Mutational analysis of a nanobody designed against a DUF6314 family protein

The starting design was a 125-residue nanobody (VHH) that sat against a largely β-stranded surface of a DUF6314 family protein from Rhodobacterales. All structures and changes in binding were predicted by computation, and none was confirmed experimentally.

Target sequence, possibly a single domain: MEMSPGAGPRLPQALLDFAGTWKFSRKIHDRLSHQVISVDGTARLEPDAEGLGYSEESVMHLADHAPMHGTRRYLWRHDGAEVAVYFADGAPFHRFALGQATPEAAHWCDPDSYAVTYDFADWPVWRTTWTVTGPRKDYLMETLLARAG

Starting design: QVQLVETGGGLVQTGGSLRLSCKASGRTSSLKNMGWFRQAPGKERDFVAKIDLIFGELTYADSVKGRFTISRDNASNMVYLLMNNLKPEDTAVYYCAASESMFAFGSDDSGDLYWGQGTQVTVSS

Co-folded model of the target and the binder:
């Protein structure tokens, strides 16, 4: 008996592969103050006229404090072999390549440097890692995402 | 240092709207959050809303969610608070606040905030 190769992890090949609802967990490491903060939430990537609208709702867990609730919104757009990510007002944020297991991107916001690595090796489980460095900033933010339901 | 200047306060009737503005100047590139607090007479200063200047995350106190909207204009270093459906209990001095800490607005961290001088909002019944 010959088995077909198993479906190994598949990389996202197109913008619409991200569509749907994602549960996430996030840890934020402020390496200057040595604080570590846990966040959970839900991200939705829903079709719009030009690509996907990204929205997330989150709960930040603080020691000895009531949880804080937050939201974020971005625009995700197809651009050749890349996904272009914009802030909700249309300002450019960053871009990452499709078809790679660990694409990287940078975003400069003077005087700080923002770098992100996407990790799709276990797709549809995926991870983002942000590093923010500058004269008064040193953060590591890791987010793990899985399909909800 | 960072300086914050609020404008847009005033007198408004119940159900009305106001837009507060906050201009940040000085060494603003170190800021991670900007937002609004308010203080009614005889009460402690309470959180209203904030915007994360790195990733654009928005946070609101439950008492204003759905009625107030925080936004920013990066080109002018302006942060706005649009206040709709105002109620008499919204009467307070509103303070713009800014922080160099990721978490300044979510804990007992008032010592790490920059503050404006405040603008009075009065909602008549």
């Amino acid at each position: 008996m010959e088995m077909s190769p198993g479906a190994g992890p598949r990389l996202p090949q197109a913008l619409l592969d991200f569509a749907g609802t994602w549960k996430f967990s996030r840890k934020i490491h402020d390496r200057l103050s040595h604080q570590v903060i846990s966040v959970d939430g839900t991200a939705r990537l829903e079709p719009d006229a030009e690509g996907l609208g990204y929205s997330e709702e989150s709960v930040m867990h603080l020691a000895d404090h009531a949880p804080m609730h937050g939201t974020r919104r971005y625009l995700w757009r197809h651009d050749g072999a890349e996904v272009a990510v914009y802030f909700a007002d249309g300002a450019p944020f960053h871009r990452f390549a499709l078809g790679q297991a660990t694409p990287e991107a940078a975003h400069w916001c003077d005087p700080d440097s923002y770098a992100v690595t996407y990790d799709f090796a276990d797709w549809p489980v995926w991870r983002t890692t942000w590093t923010v460095t500058g004269p008064r900033k040193d953060y590591l933010m890791e987010t793990l995402l899985a399909r909800a339901g | 240092q960072v300086q914050l200047v609020e404008t847009g306060g005033g007198l408004v009737q119940t159900g009305g709207s106001l837009r507060l503005s906050c201009k940040a100047s000085g060494r603003t590139s170190s800021l991670k959050n900007m937002g609004w607090f308010r203080q009614a007479p005889g009460k402690e200063r309470d959180f209203v809303a904030k915007i994360d200047l790195i990733f654009g995350e928005l946070t609101y106190a439950d008492s204003v969610k759905g009625r107030f909207t925080i936004s920013r204009d990066n080109a002018s270093n302006m942060v706005y608070l649009l206040m709709n459906n105002l109620k008499p209990e919204d009467t307070a001095v509103y303070y713009c606040a800014a922080s160099e800490s990721m978490f300044a607005f979510g804990s007992d961290d008032s010592g790490d905030l920059y503050w404006g001088q405040g603008t009075q909002v009065t909602v008549s019944s």

Residues were numbered sequentially along each chain, without an antibody scheme. In the binder's CDR2, Phe55 lay among target Arg72, Phe93, Trp130 and Met141, Glu57 formed a salt bridge with target Arg72, and the Leu58 backbone paired with that of target Thr71. CDR1 approached target Lys137, while Met102 and Phe103 of CDR3 rested on target Tyr139 and Ile37, respectively. Each variant was built from, and compared with, the best design so far, termed the incumbent.

1. When F55W+F103V+F105L was made, predicted binding went down. Trp55 kept the phenylalanine's contacts and added target Tyr114 and Val132, but Val103 lost target Ile37 and Leu105 remained peripheral. The loss in CDR3 may have outweighed the larger ring's reach, although the mutations were not separated.

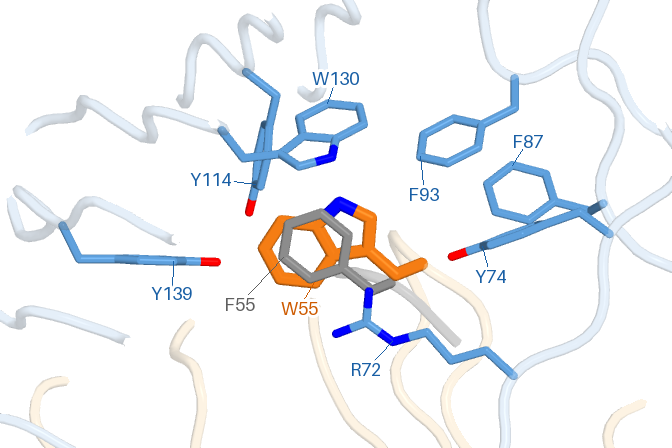
F55W is shown with the old side chain in gray, the new in orange, and target residues including Phe93, Tyr114 and Trp130 in blue. In every panel, a dashed line is a polar contact in that particular model; the text counts only contacts that most of the models share.

2. With T59S+E100W+F103Y applied, modelled binding was reduced. Ser59 still met target Met68, and Tyr103 kept target Ile37 while adding Tyr139. Trp100 found no stable partner where glutamate had grazed target Tyr139, so its bulk may have been a liability.

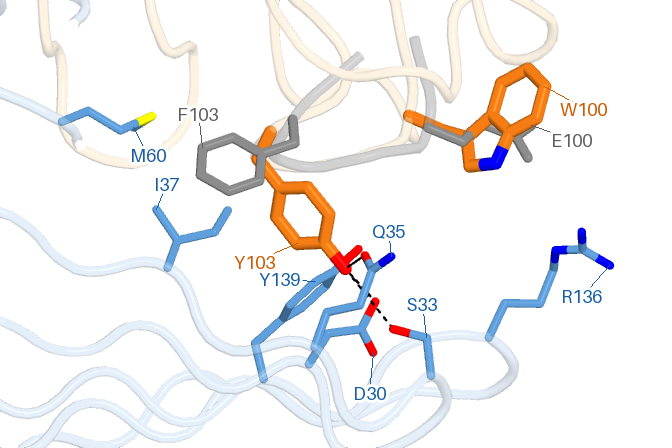
F103Y and E100W are shown with target Ile37, Arg136 and Tyr139.

3. When the binder carried F105L alone, its computed affinity held steady. Leucine settled against target Leu62 and Met68, whereas phenylalanine had only brushed Met68, but the closer hydrophobic contact brought no evident benefit.

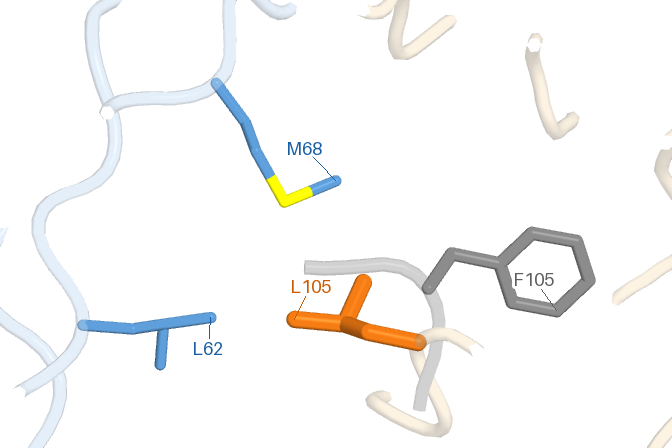
F105L is shown with target Leu62 and Met68.

4. Engineered into the incumbent, D52Y greatly loosened predicted binding. Asp52 had lain just within reach of target Arg72, and the variant could not be placed reliably on the target. Crowding by the ring or loss of charge near the arginine were plausible causes, but there were no dependable contacts to judge from.

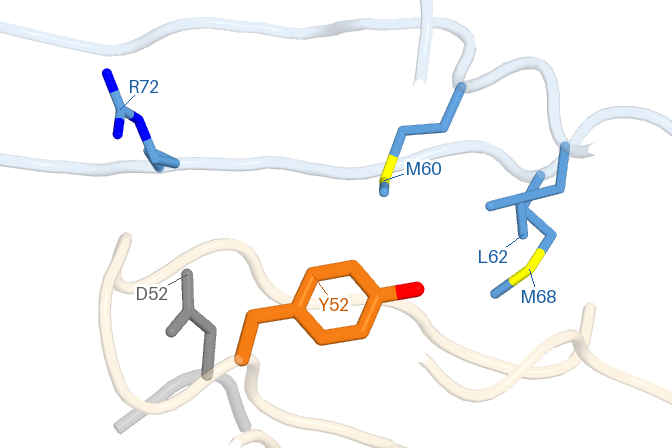
D52Y is shown with target Met60, Met68 and Arg72.

5. Under G56R, the modelled interaction was strongly favoured. Glycine had merely skirted target Thr71, whereas arginine lay against target Phe87 and formed a salt bridge with Asp89. Its long, cationic side chain appeared well suited to an aromatic ring beside a carboxylate. Binder Glu100 and Ser101 also gained hydrogen bonds to target Lys137 and Tyr139, respectively. This variant became the incumbent.

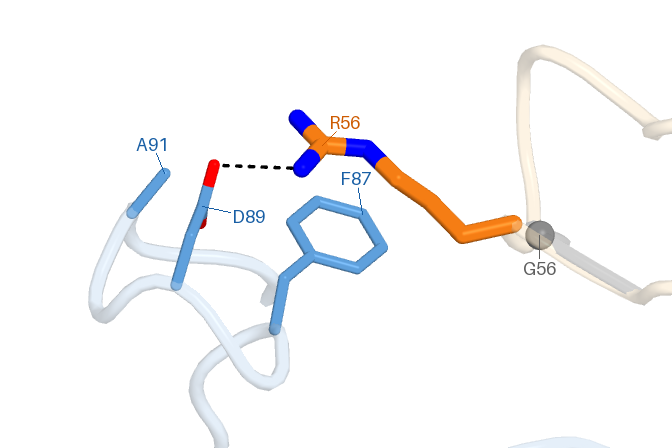
G56R is shown with target Phe87, Asp89 and Ala91.

6. Once L58T+T59E+S101M was made, the nanobody was predicted to bind far worse. Thr58 kept the backbone pairing, but Glu59 largely withdrew from target Met68, and Met101 lost the hydrogen bond to target Tyr139. The binder shifted, separating its Phe47 from target Met68 and breaking the salt bridge from its Lys32 to target Asp112. A charge beside the nonpolar Met68 may have contributed.

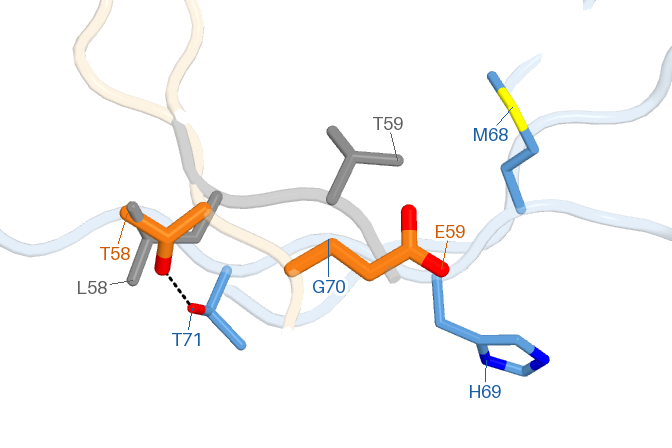
L58T and T59E are shown with target Met68, His69 and Thr71.

7. On introducing R56P+F103H+G106A, predicted binding went down sharply. Pro56 still touched target Phe87 but could not form the Asp89 salt bridge, a likely cause. His103 kept target Ile37 while losing Ile28 and Tyr139, and Ala106 gained firmer contact with target Met68. The hydrogen bond from the binder's Phe55 backbone to target Tyr74 also disappeared.

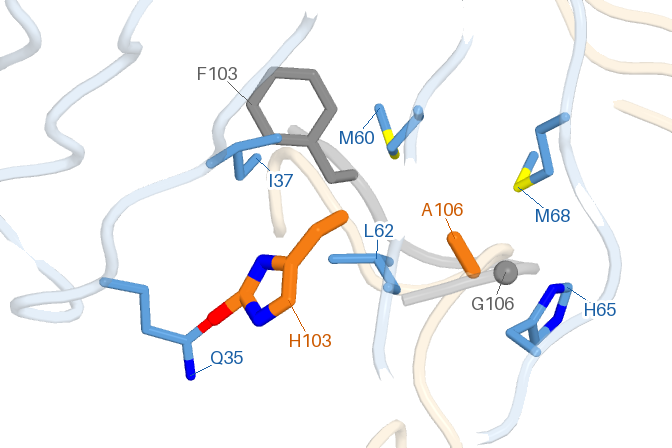
F103H and G106A are shown with target Ile37 and Met68, the old binder overlaid on the new pose.

8. With R56G+M102K+F103V applied, computed binding was reduced. Reversion to glycine removed the contacts with target Phe87 and Asp89, and Lys102 lost methionine's hold on target Tyr139. Val103 retained the phenylalanine's partners and added target Asp30. The result was again consistent with a need for Arg56.

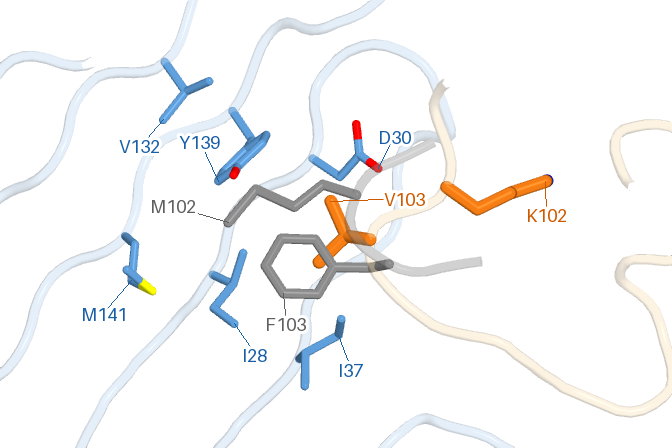
F103V and M102K are shown with target Ile28, Ile37 and Tyr139.

9. When the binder carried I54V+F55L+S101I, its predicted affinity changed little. Val54 kept target Tyr114 but left Cys109, and Ile101 could not hydrogen-bond to target Tyr139. Leu55 gave up the ring's contacts yet preserved the backbone bond to target Tyr74, suggesting that an aromatic side chain was dispensable here.

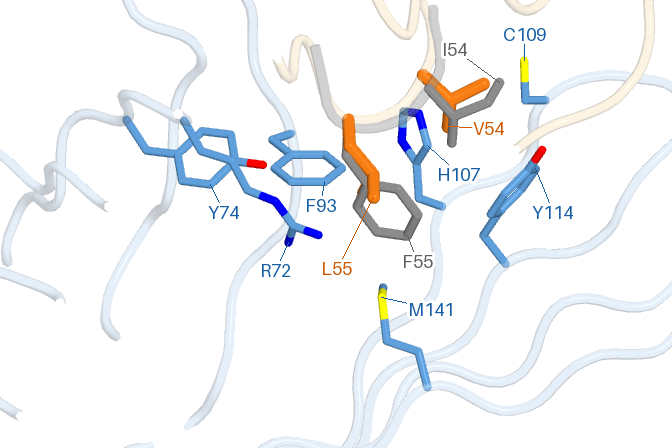
F55L and I54V are shown with target Tyr74, Phe93 and Tyr114.

10. Engineered into the incumbent, I54W+L58S+S107F preserved modelled binding. Trp54 extended beyond target Cys109 and Tyr114 to Phe93, His107 and Trp130. Ser58 kept the backbone pairing and Phe107 reached target His65, while binder Ser101 lost its hydrogen bond. The broader aromatic contact gave no net gain.

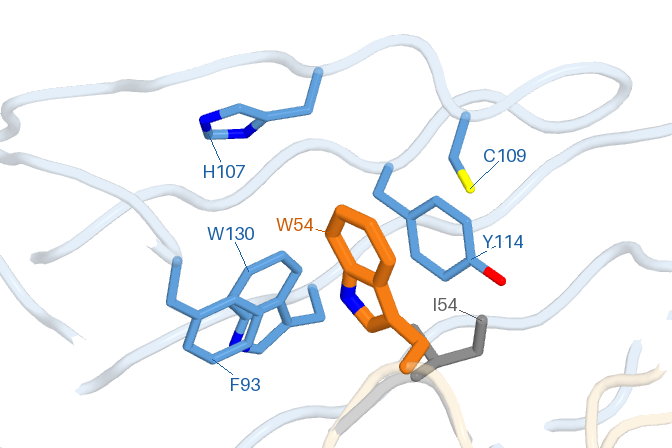
I54W is shown with target Phe93, His107 and Trp130.

11. Under L58V, the predicted interaction was essentially unaffected. Both residues bonded to target Thr71 through the main chain, which probably explained the tolerance.

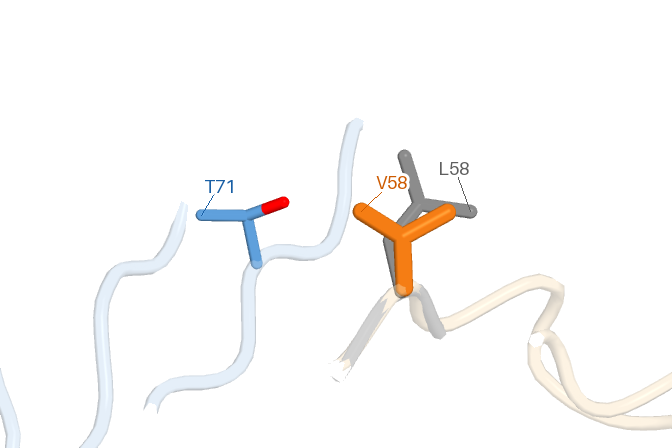
L58V is shown with target Thr71.

12. Once M102E+F105L+S107V was made, the nanobody was predicted to bind better. Where methionine had simply leaned on target Tyr139, Glu102 hydrogen-bonded to target Tyr114 and Tyr139 and formed a salt bridge with Lys137. Leu105 and Val107 made only glancing contacts, and binder Lys32 exchanged target Asp112 and Lys137 for Cys109. A carboxylate among hydroxyl and ammonium groups offered a plausible explanation, although M102E was never tested alone. This variant, which retained Arg56, became the incumbent.

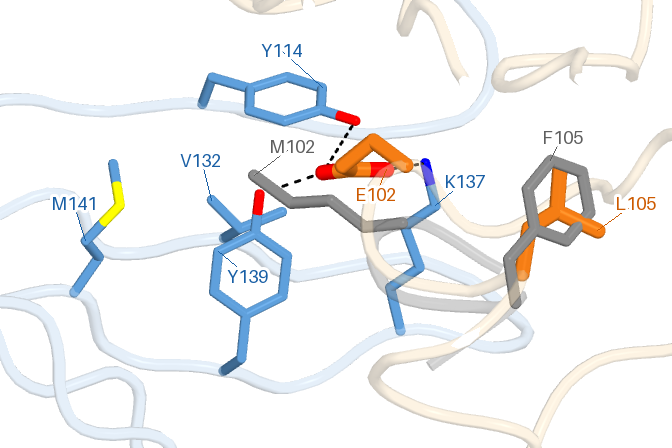
M102E and F105L are shown with target Tyr114, Lys137 and Tyr139.

13. When F103V was made, computed binding stayed about level. Valine lost target Ile28 but still met Tyr139, so a smaller nonpolar group appeared sufficient in this background.

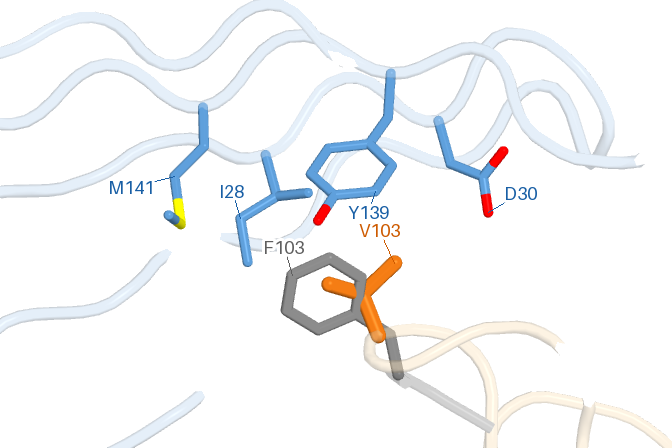
F103V is shown with target Ile28 and Tyr139.

14. With K32S+E102K+F103V applied, predicted binding was maintained. Ser32 left target Cys109, and Val103 moved to target Asp30, Gln35 and Ile37. Lys102 forfeited the glutamate's polar bonds and lay against target Ile28 and Tyr139, near the similarly charged Arg72. A new backbone bond from binder Ser30 to target Lys137 may have compensated, but the contacts did not fully explain why charge reversal was tolerated.

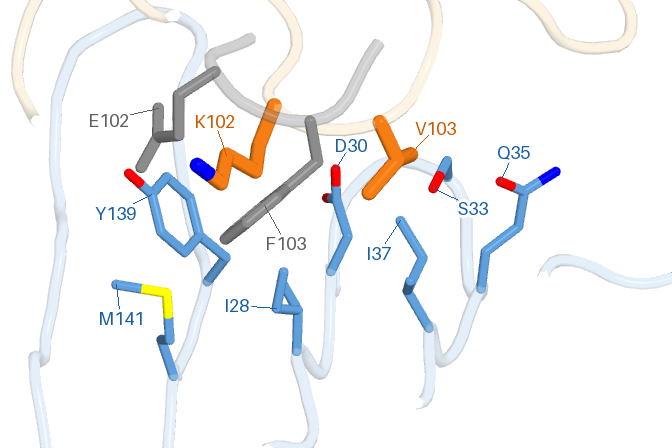
E102K and F103V are shown with target Ile28, Ile37 and Tyr139, the old binder overlaid on the new pose.

15. When the binder carried G106L, its modelled affinity held steady. Leucine engaged target Met68, which glycine had only skimmed, while binder Thr59 lost that same partner, perhaps an even exchange.

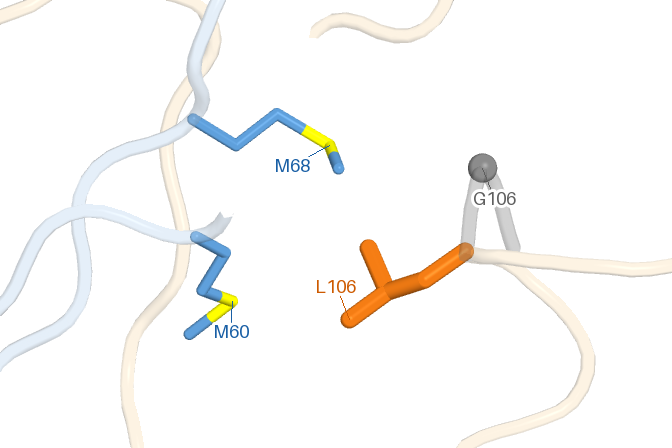
G106L is shown with target Met60 and Met68.

16. Engineered into the incumbent, M34L preserved predicted binding. Neither side chain consistently reached the target, and a new backbone bond between binder Asp62 and target Pro67 brought no evident advantage.

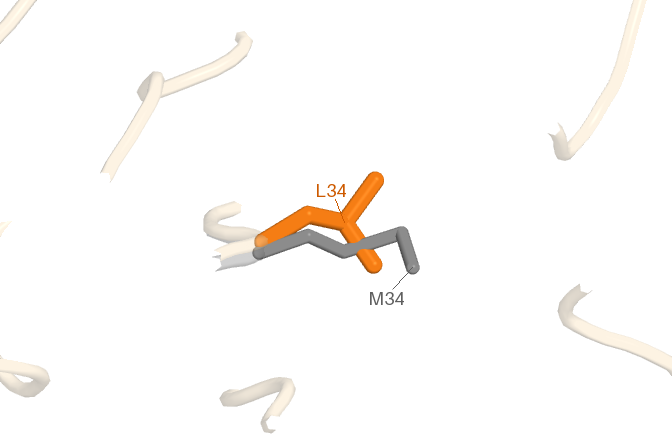
M34L is shown with no target residue near enough to draw.

17. Under D109P, the computed interaction was largely unaffected. This CDR3 position made no lasting contact with the target as either aspartate or proline.

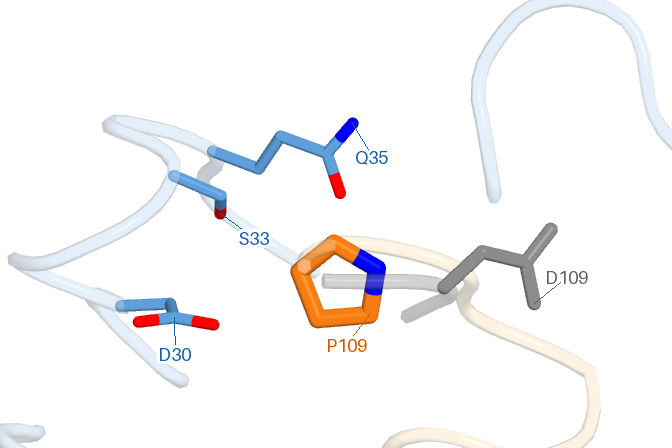
D109P is shown with target Asp30, Ser33 and Gln35.

The best design overall was variant 12, which carried G56R+M102E+F105L+S107V. It was predicted to bind far better than the starting design, and its interface was modelled with confidence.

Final design: QVQLVETGGGLVQTGGSLRLSCKASGRTSSLKNMGWFRQAPGKERDFVAKIDLIFRELTYADSVKGRFTISRDNASNMVYLLMNNLKPEDTAVYYCAASESEFALGVDDSGDLYWGQGTQVTVSS

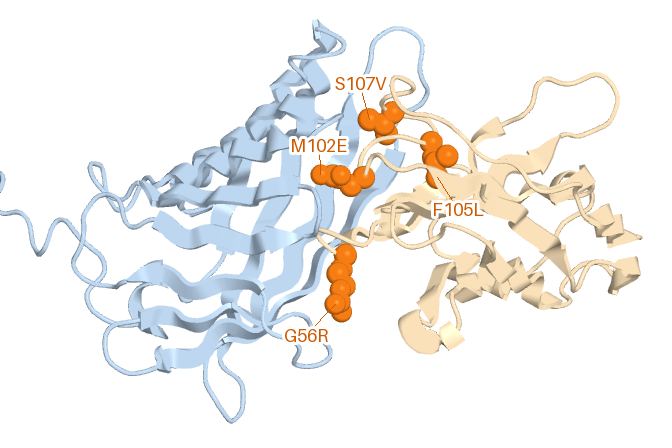
The final complex is shown with the target in pale blue, the binder in pale orange, and side chains differing from the start as orange spheres.

Taken together, the predictions most clearly favoured arginine at binder position 56, against target Phe87 and Asp89. They also favoured Glu102, facing target Tyr114, Lys137 and Tyr139, in company with Leu105 and Val107. That preference was less certain, because one Lys102 combination fared equally well.

The rest of the modelled interface centred on CDR2 and the adjoining framework. Binder positions 55, 58 and 60 made backbone bonds to target Tyr74, Thr71 and His69, respectively, and binder Glu57, which was never varied, paired with target Arg72. Hydrophobic side chains of several sizes served at binder positions 54, 55 and 103, with no predicted reward for extra bulk. The predictions argued against tyrosine at position 52 and, on the evidence of combined mutations only, against replacing Arg56 with glycine or proline or putting glutamate at position 59 beside target Met68.